# Shaping a minibinder against a DUF6924 domain

The starting design was a 64-residue minibinder of four helices, set against a DUF6924 domain-containing protein from Aureobasidium.

Target sequence: MSSTRELAETLPLYPPDPTGGNAHDSQHSSWAAYSLAPLKEGDQERLLDDLNTGDWTTGQCILATQPDFSGRTLRDIYDHHIEASKEDNEMHPHFIIVADQEDWDTNGVLLVYLYASRSLSPPDDDDYDDESVVGVLRCGVEMVDSICCNLEIANMNWEEFKEEEQRDWGGEDHETNPRYSKYNFKTGELN

Starting binder: NAFIYAFILNGFPLAQAKEALSTVDNMSPEEKEALKEELLEMREETDDEKVRARIRFAYKRASR

The two are predicted to dock like this:
């Protein structure tokens, strides 16, 4: 079973922003979820229900059951998702949910998030940094929908959720890996 | 509208944050332009990165 660090190491470091900075021009209404764990048919329905059930969820998760990603890499999912989101205007390109293990009630899920320096540029300046940084976060299956919503509307930031992850899930490969942060999101400085 | 400014300055529990942002969607074009001008001014008065991120999001929301 691959560690979060091993899975995350397959992802690109500084990919271009797949929206070119224009995510707000369309109404993305869904966060796509994928499974690296093998799922039986009843497990697919249960995972989707678990993703969309809870006091704070908005029910925006969808489960992509094709192709079968079991035993593959986060990169395979990432590459597929970037292309799939071009074909499905409701699928948000920046949020990728991954069930990496069969017991998601206990082990949570991964959120792969493409974030750019959007908070650092003036809002009336159309010259966005078209480079993104790929972050990876472990979180409860019942929490990932609300985390996506909070990140998408800027109510909370990535660092707040990374601090929560450290407390709840632990792991050195989440906090000290310079690969996952071009910026220190706590201070706003380049690393 | 005091509700959107309170969200920008403080953040809210998610349901209330979404309610505050829906008030932007319901603004007239004139109200949206006034909001955008005020948001640019607010950005210059703060170094708080979370406040700046919420300003940017509200600005882009008003620009839809």
């Amino acid at each position: 079973m691959s560690s979060t660090r091993e899975l995350a190491e397959t992802l690109p470091l500084y990919p271009p922003d797949p929206t070119g900075g224009n995510a707000h021009d369309s109404q993305h209404s869904s966060w796509a979820a994928y499974s690296l764990a093998p799922l039986k048919e009843g497990d697919q329905e249960r995972l989707l229900d678990d993703l969309n059930t809870g006091d704070w969820t908005t029910g925006q998760c969808i489960l992509a059951t094709q192709p079968d990603f079991s035993g593959r890499t986060l990169r395979d999912i990432y590459d597929h998702h970037i292309e799939a989101s071009k074909e499905d205007n409701e699928m948000h390109p920046h949020f990728i949910i991954v069930a990496d293990q069969e017991d998601w009630d206990t082990n949570g899920v991964l959120l792969v998030y493409l974030y750019a320096s959007r908070s650092l540029s003036p809002p009336d300046d159309d010259d966005y940094d078209d480079e993104s940084v790929v972050g990876v976060l472990r979180c409860g299956v019942e929490m990932v929908d609300s985390i996506c919503c909070n990140l998408e509307i800027a109510n909370m930031n990535w660092e707040e959720f990374k601090e929560e992850e450290q407390r709840d899930w632990g792991g050195e490969d989440h906090e000290t890996n310079p690969r996952y942060s071009k910026y220190n999101f706590k201070t706003g400085e380049l690393n | 509208n005091a509700f959107i400014y309170a969200f920008i300055l403080n953040g809210f529990p998610l349901a209330q944050a979404k309610e505050a942002l829906s008030t932007v969607d319901n603004m007239s074009p004139e109200e949206k332009e006034a909001l955008k001008e005020e948001l640019l001014e607010m950005r210059e008065e703060t170094d708080d990165e979370k406040v700046r991120a919420r300003i940017r999001f509200a600005y882009k929301r008003a620009s839809r």

The binder lay across two main patches. Its first two helices and the loop between them met the target from Cys149 to Asn155, where a helix ran into a loop. Its third helix met the target loop from Leu120 to Asp124. The fourth helix spanned both patches and also reached target His24 and Glu160.

All structures and outcomes here were computed, and none was measured in an assay. Each candidate was built on the best design so far, called the reference, and compared with it.

## The proline-bearing loop and the fourth helix

In this binder, p.Arg43Trp greatly boosted predicted binding. Arg43, in the third helix, had hydrogen-bonded to the backbone of target Leu120 and rested against Pro122 and Pro123. Tryptophan gave up the hydrogen bond but lay along all four target residues from Leu120 to Pro123. Aromatic faces pair well with proline rings, so broad coverage probably suited this loop better than a single polar bond. The substitution was carried forward.

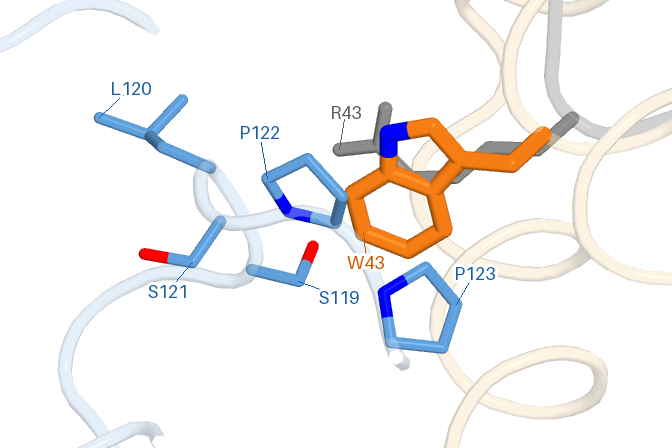
The p.Arg43Trp site, with the old side chain gray, the new one orange and target residues Ser119 to Pro123 blue. Each close-up shows one of several predicted models, with close polar atoms joined by dashes; the text follows the consensus of the predictions, so the two can differ.

With p.Phe57Val, the modelled complex was probably much tighter than the reference. In the binder's fourth helix, Phe57 had touched target Ile153 and Ala154, whereas valine touched His24 and Ile153. Nearby, binder Arg54 gained a hydrogen bond to the backbone of target Ala154. The smaller side chain may have let the helix settle more snugly while keeping a nonpolar contact. Val57 joined Trp43 in the reference.

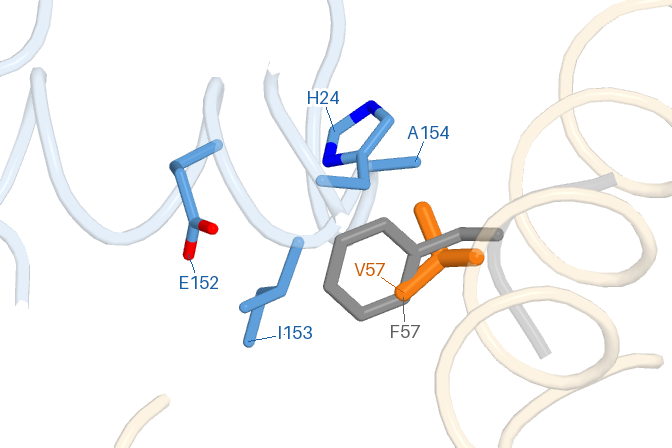
The p.Phe57Val substitution beside target His24, Glu152, Ile153 and Ala154.

Carrying p.Leu40Trp, p.Val57Ile and p.Tyr59Phe, the predicted complex appeared far less stable than the reference. Trp40 added target Pro122 to leucine's contacts with Pro123 and Asp124. Ile57 still met target His24 and Ile153, and Phe59 still met Pro123 and Asp124. Binder Lys18 even gained contacts with target Gln60 and Cys149, so the contacts did not explain the decline. Extra bulk or the missing tyrosine hydroxyl may have mattered, but no single substitution could be blamed, and none was kept.

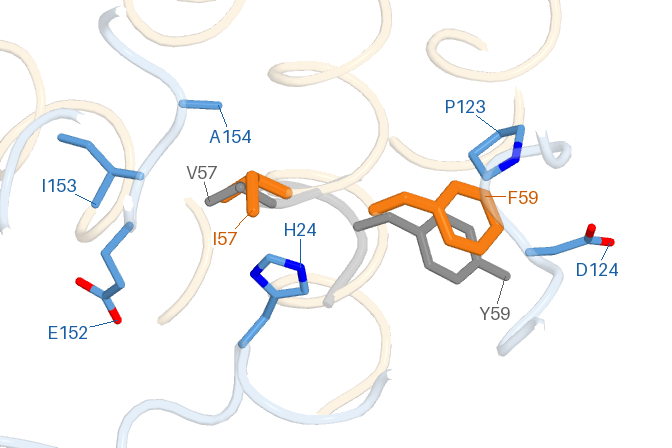
The p.Val57Ile and p.Tyr59Phe sites with target His24, Pro123, Asp124 and Ile153.

## Along the target from Ser146 to Glu160

The p.Leu21Phe variant showed reduced predicted binding to the target. Both side chains reached from the binder's second helix to target Ile153. Elsewhere, binder Lys60 lost contact with target His24, while binder Lys18 gained a hydrogen bond to target Gln60. The rigid ring found no new partner and may have nudged the binder out of position. Leu21 stayed.

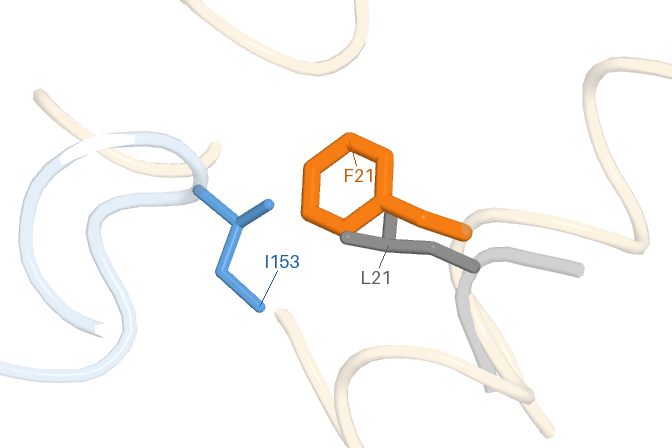
The p.Leu21Phe substitution next to target Ile153.

In this binder, p.Leu14Phe sharply reduced computed binding. Leu14, also in the second helix, had nestled against Ser146, Cys149 and Asn150 on the target helix. Phenylalanine kept Cys149 but traded the others for Thr58 and Ile153, and binder Ala17 parted from target Asn155. A branched aliphatic side chain apparently fitted between those helical turns better than a flat ring. The reference kept leucine.

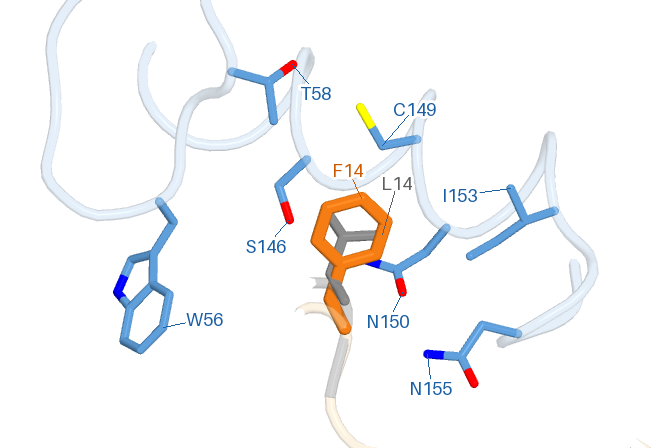
The p.Leu14Phe site among target Thr58, Ser146, Cys149, Asn150 and Ile153.

The candidate with p.Arg54Gln was predicted to be much looser than the reference. Binder Arg54 had hydrogen-bonded to the backbones of target Ala154 and Asn155, but glutamine held only Ala154. Binder Lys50 picked up a bond to the Asn155 backbone, while binder Arg64 lost its bond to target His24. Backbone carbonyls at the end of a helix tend to welcome a positive charge, which may be why the shorter, neutral amide fell short. Arg54 was retained.

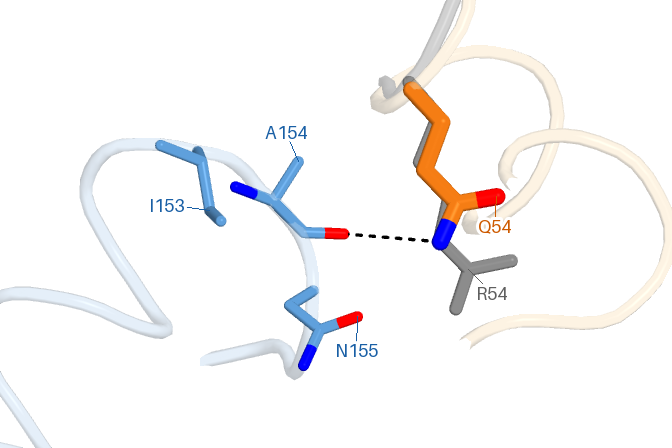
The p.Arg54Gln substitution with target Ile153, Ala154 and Asn155.

With p.Lys50Ser in place, the modelled complex appeared less stable than the reference. Binder Lys50 had lain against target Asn157 and formed a salt bridge with Glu160, whereas serine only grazed Asn157. Target Asn155 also lost its contact with binder Ala17 and its hydrogen bond from binder Arg54. Both the reach and the charge of lysine probably helped secure this region, and it remained in the reference.

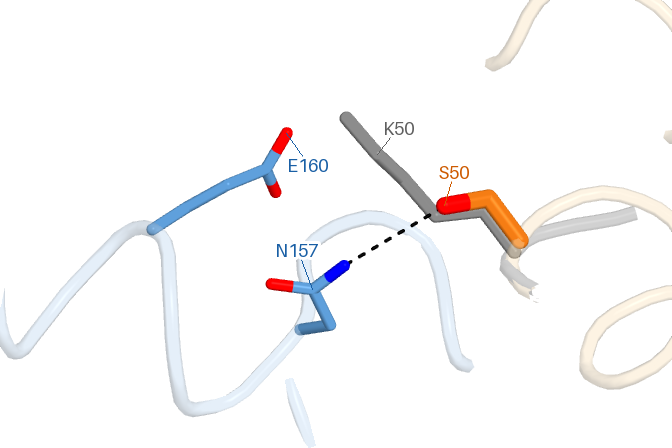
The p.Lys50Ser site beside target Asn157 and Glu160.

## The fourth helix and its flanks

The variant combining p.Leu40Met, p.Glu49Leu and p.Arg52Thr showed essentially unchanged predicted binding. Met40 preserved leucine's contacts with target Pro123 and Asp124. Glu49 had only brushed target Ser119 and Phe185, whereas Leu49 settled against Leu120 and Phe185. Position 52 exchanged a faint contact with target Ser119 for one with Leu120, and binder Arg64 gained target Gln27. The added contacts were either worth little or offset by other effects, and the reference stood.

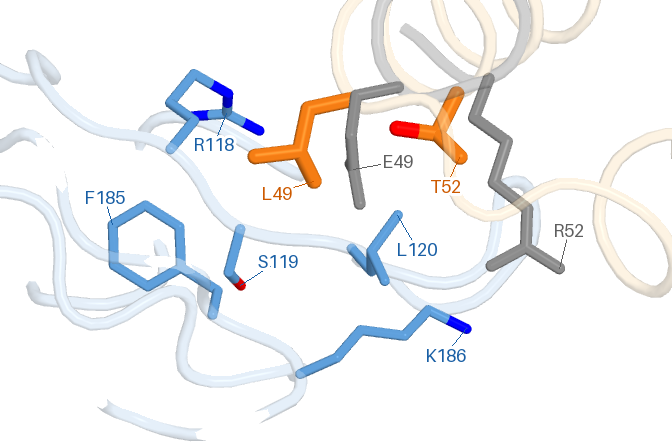
The p.Glu49Leu and p.Arg52Thr substitutions near target Ser119, Leu120 and Phe185.

In this binder, p.Val57Arg was predicted to reduce binding severely. Valine had sat against target His24 and Ile153. Arginine left His24, lay against Ile153 and Ala154, and hydrogen-bonded to the backbone of Glu152. That bond probably could not repay the cost of fitting a long, charged side chain here. Together with the phenylalanine result, this suggested a site suited to something compact, and Val57 stayed.

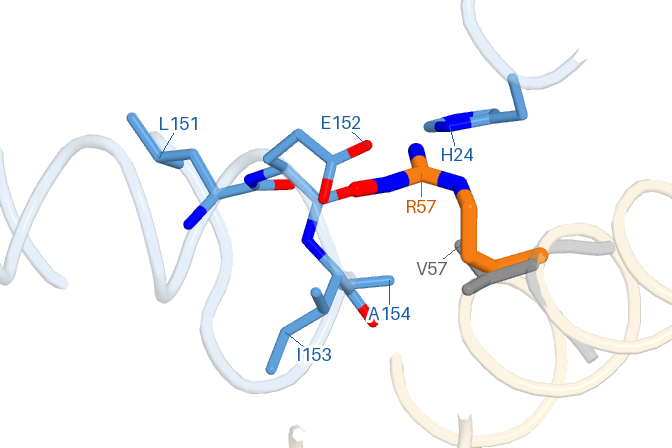
The p.Val57Arg site with target His24 and Leu151 to Ala154.

The combination of p.Lys18Gln, p.Arg56Gln and p.Arg64Met was probably indistinguishable from the reference in computed binding. Binder position 18 remained at the fringe of target Ile153. Gln56 preserved arginine's hydrogen bond to the backbone of target Ser121 and added contact with Leu120, suggesting that a neutral donor could serve there. Met64 gave up hydrogen bonds to the backbones of target His24 and Ser26 and merely skimmed His24 and Asp25. None was adopted.

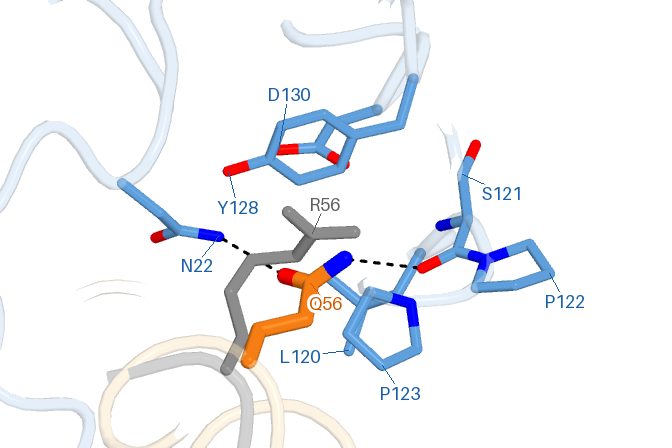
The p.Arg56Gln substitution alongside target Leu120 to Pro123.

## The rims of the interface

Carrying p.Phe3Met, p.Phe7Tyr and p.Phe12Met, the computed complex appeared less stable than the reference. Binder position 3 had no lasting target contact in either form, and position 12 kept its backbone hydrogen bond to target Asn155. Tyr7 replaced phenylalanine's contact with Asn155 by a hydrogen bond to the backbone of target Ile153. Binder Ala17 and Arg54 also lost their links to Asn155, and Arg64 its bond to target His24, although Lys18 gained one to target Gln60. Loosening around Asn155 was a plausible cause, but it could not be assigned to one substitution. All three were set aside.

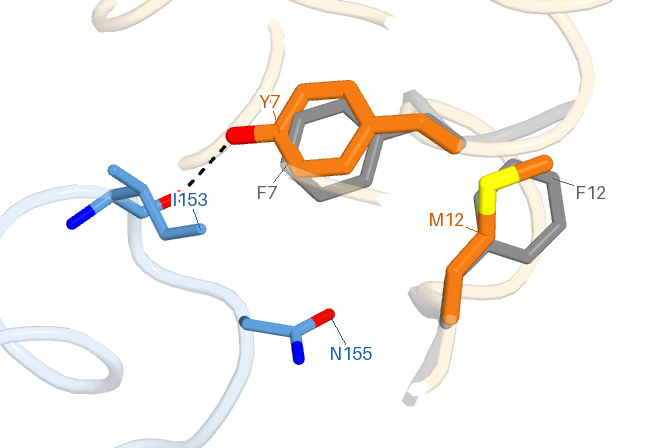
The p.Phe7Tyr and p.Phe12Met sites with target Ile153 and Asn155.

The p.Arg64Gln variant showed about the same predicted binding as the reference. The binder's terminal arginine had hydrogen-bonded to the backbones of target His24 and Ser26, while glutamine made only glancing contact with Asp25 and Ser26. Chain ends are often mobile and exposed to water, which may explain why these bonds counted for little. Arg64 was left in place.

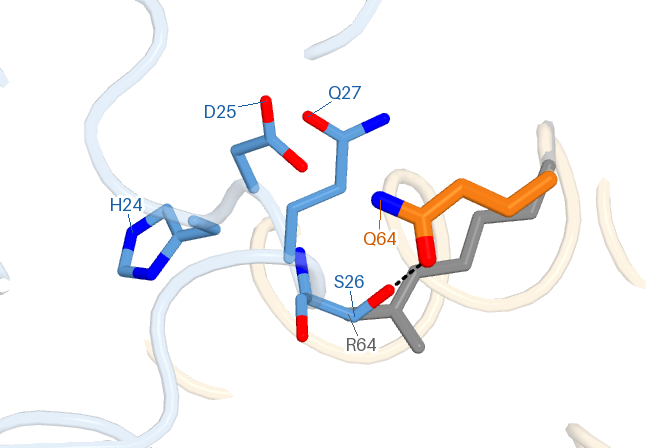
The p.Arg64Gln substitution beside target His24 to Gln27.

In this binder, p.Phe12Met, p.Ala15Pro and p.Lys18Leu together boosted predicted binding. Met12 kept the backbone hydrogen bond to target Asn155. Pro15 met target Trp56, where alanine had made no steady contact, and Leu18 rested on target Ile153, which lysine had scarcely reached. Binder Phe7 also gained Ile153, Ala17 lost target Asn155, and Arg64 exchanged its bond to target His24 for contact with Gln27. A larger nonpolar patch probably accounted for the gain, though the credit belonged to the set. All three entered the reference.

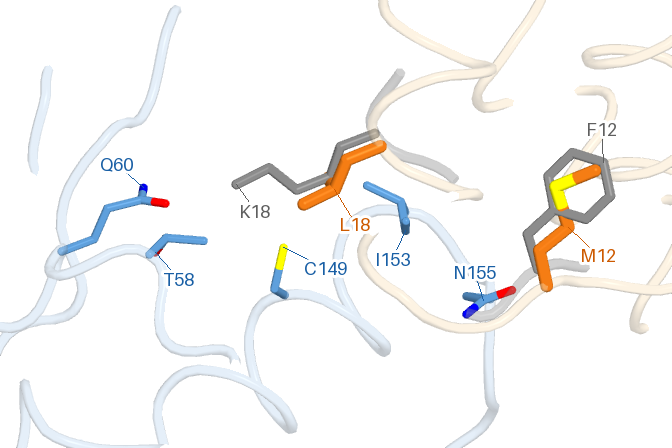
The p.Lys18Leu and p.Phe12Met sites among target Thr58, Gln60, Cys149, Ile153 and Asn155.

With p.Leu18Gly, the modelled complex was probably looser than this new reference. Removing the side chain removed its contact with target Ile153, and binder Arg64 slipped away from target Gln27. This supported a role for leucine's nonpolar contact, although glycine also tends to destabilize helices and may have weakened the binder's second helix. Leu18 was kept.

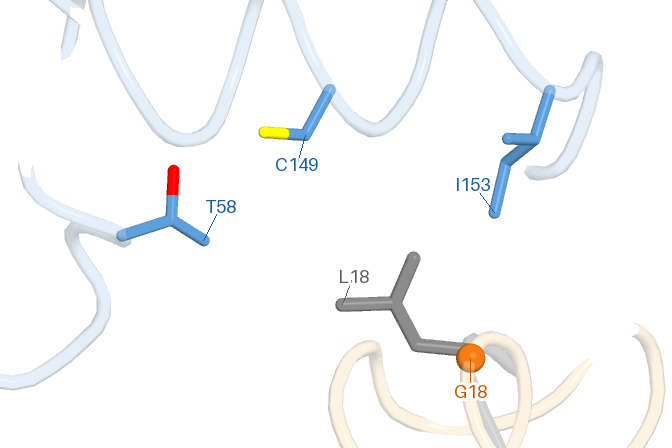
The p.Leu18Gly substitution near target Thr58, Cys149 and Ile153.

Bearing p.Phe7Gln, p.Pro15Trp and p.Leu18Thr, the predicted complex appeared less stable than the reference. Gln7 hydrogen-bonded to target Asn155 but surrendered the ring's contacts with Ile153 and Asn155. Trp15, despite its size, found no steady partner where proline had met target Trp56, and Thr18 hardly reached Ile153. Binder Ala17 regained Asn155. Thinning of the nonpolar patch was the likely cause, with the individual shares unresolved, and the candidate was dropped.

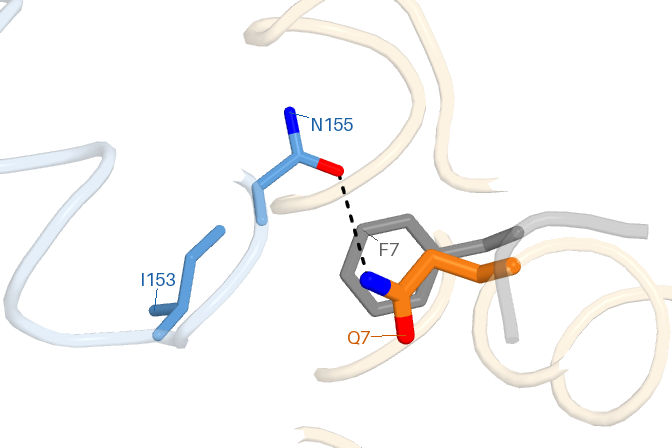
The p.Phe7Gln site beside target Ile153 and Asn155.

## The interface as a whole

The best design carried p.Phe12Met, p.Ala15Pro, p.Lys18Leu, p.Arg43Trp and p.Phe57Val. Its predicted binding was far better than that of the start, and its interface was modelled with confidence.

Final binder: NAFIYAFILNGMPLPQALEALSTVDNMSPEEKEALKEELLEMWEETDDEKVRARIRVAYKRASR

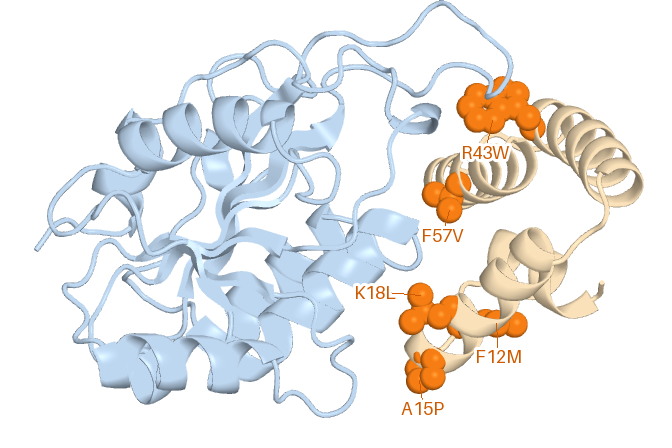
The final complex, with the target pale blue, the binder pale orange and side chains that differ from the start as orange spheres.

The predictions favored nonpolar cover for target Ile153, supplied by binder Phe7, Leu18, Leu21 and a compact Val57, with Leu14 against the same target helix and Pro15 beside target Trp56. On the target loop from Leu120 to Pro123, they favored a broad aromatic side chain at binder position 43. They also favored two long, positively charged binder residues: Arg54 for the backbone of target Ala154 and Asn155, and Lys50 for target Glu160.

Binder position 64 tolerated change, as did 49, 52 and 56 within the combinations tried. The predictions disfavored phenylalanine at 14 or 21, a bulky or charged residue at 57, glycine at 18, and shorter, neutral side chains at 50 or 54. Against this target, they rewarded a close fit more reliably than added bulk or an extra hydrogen bond.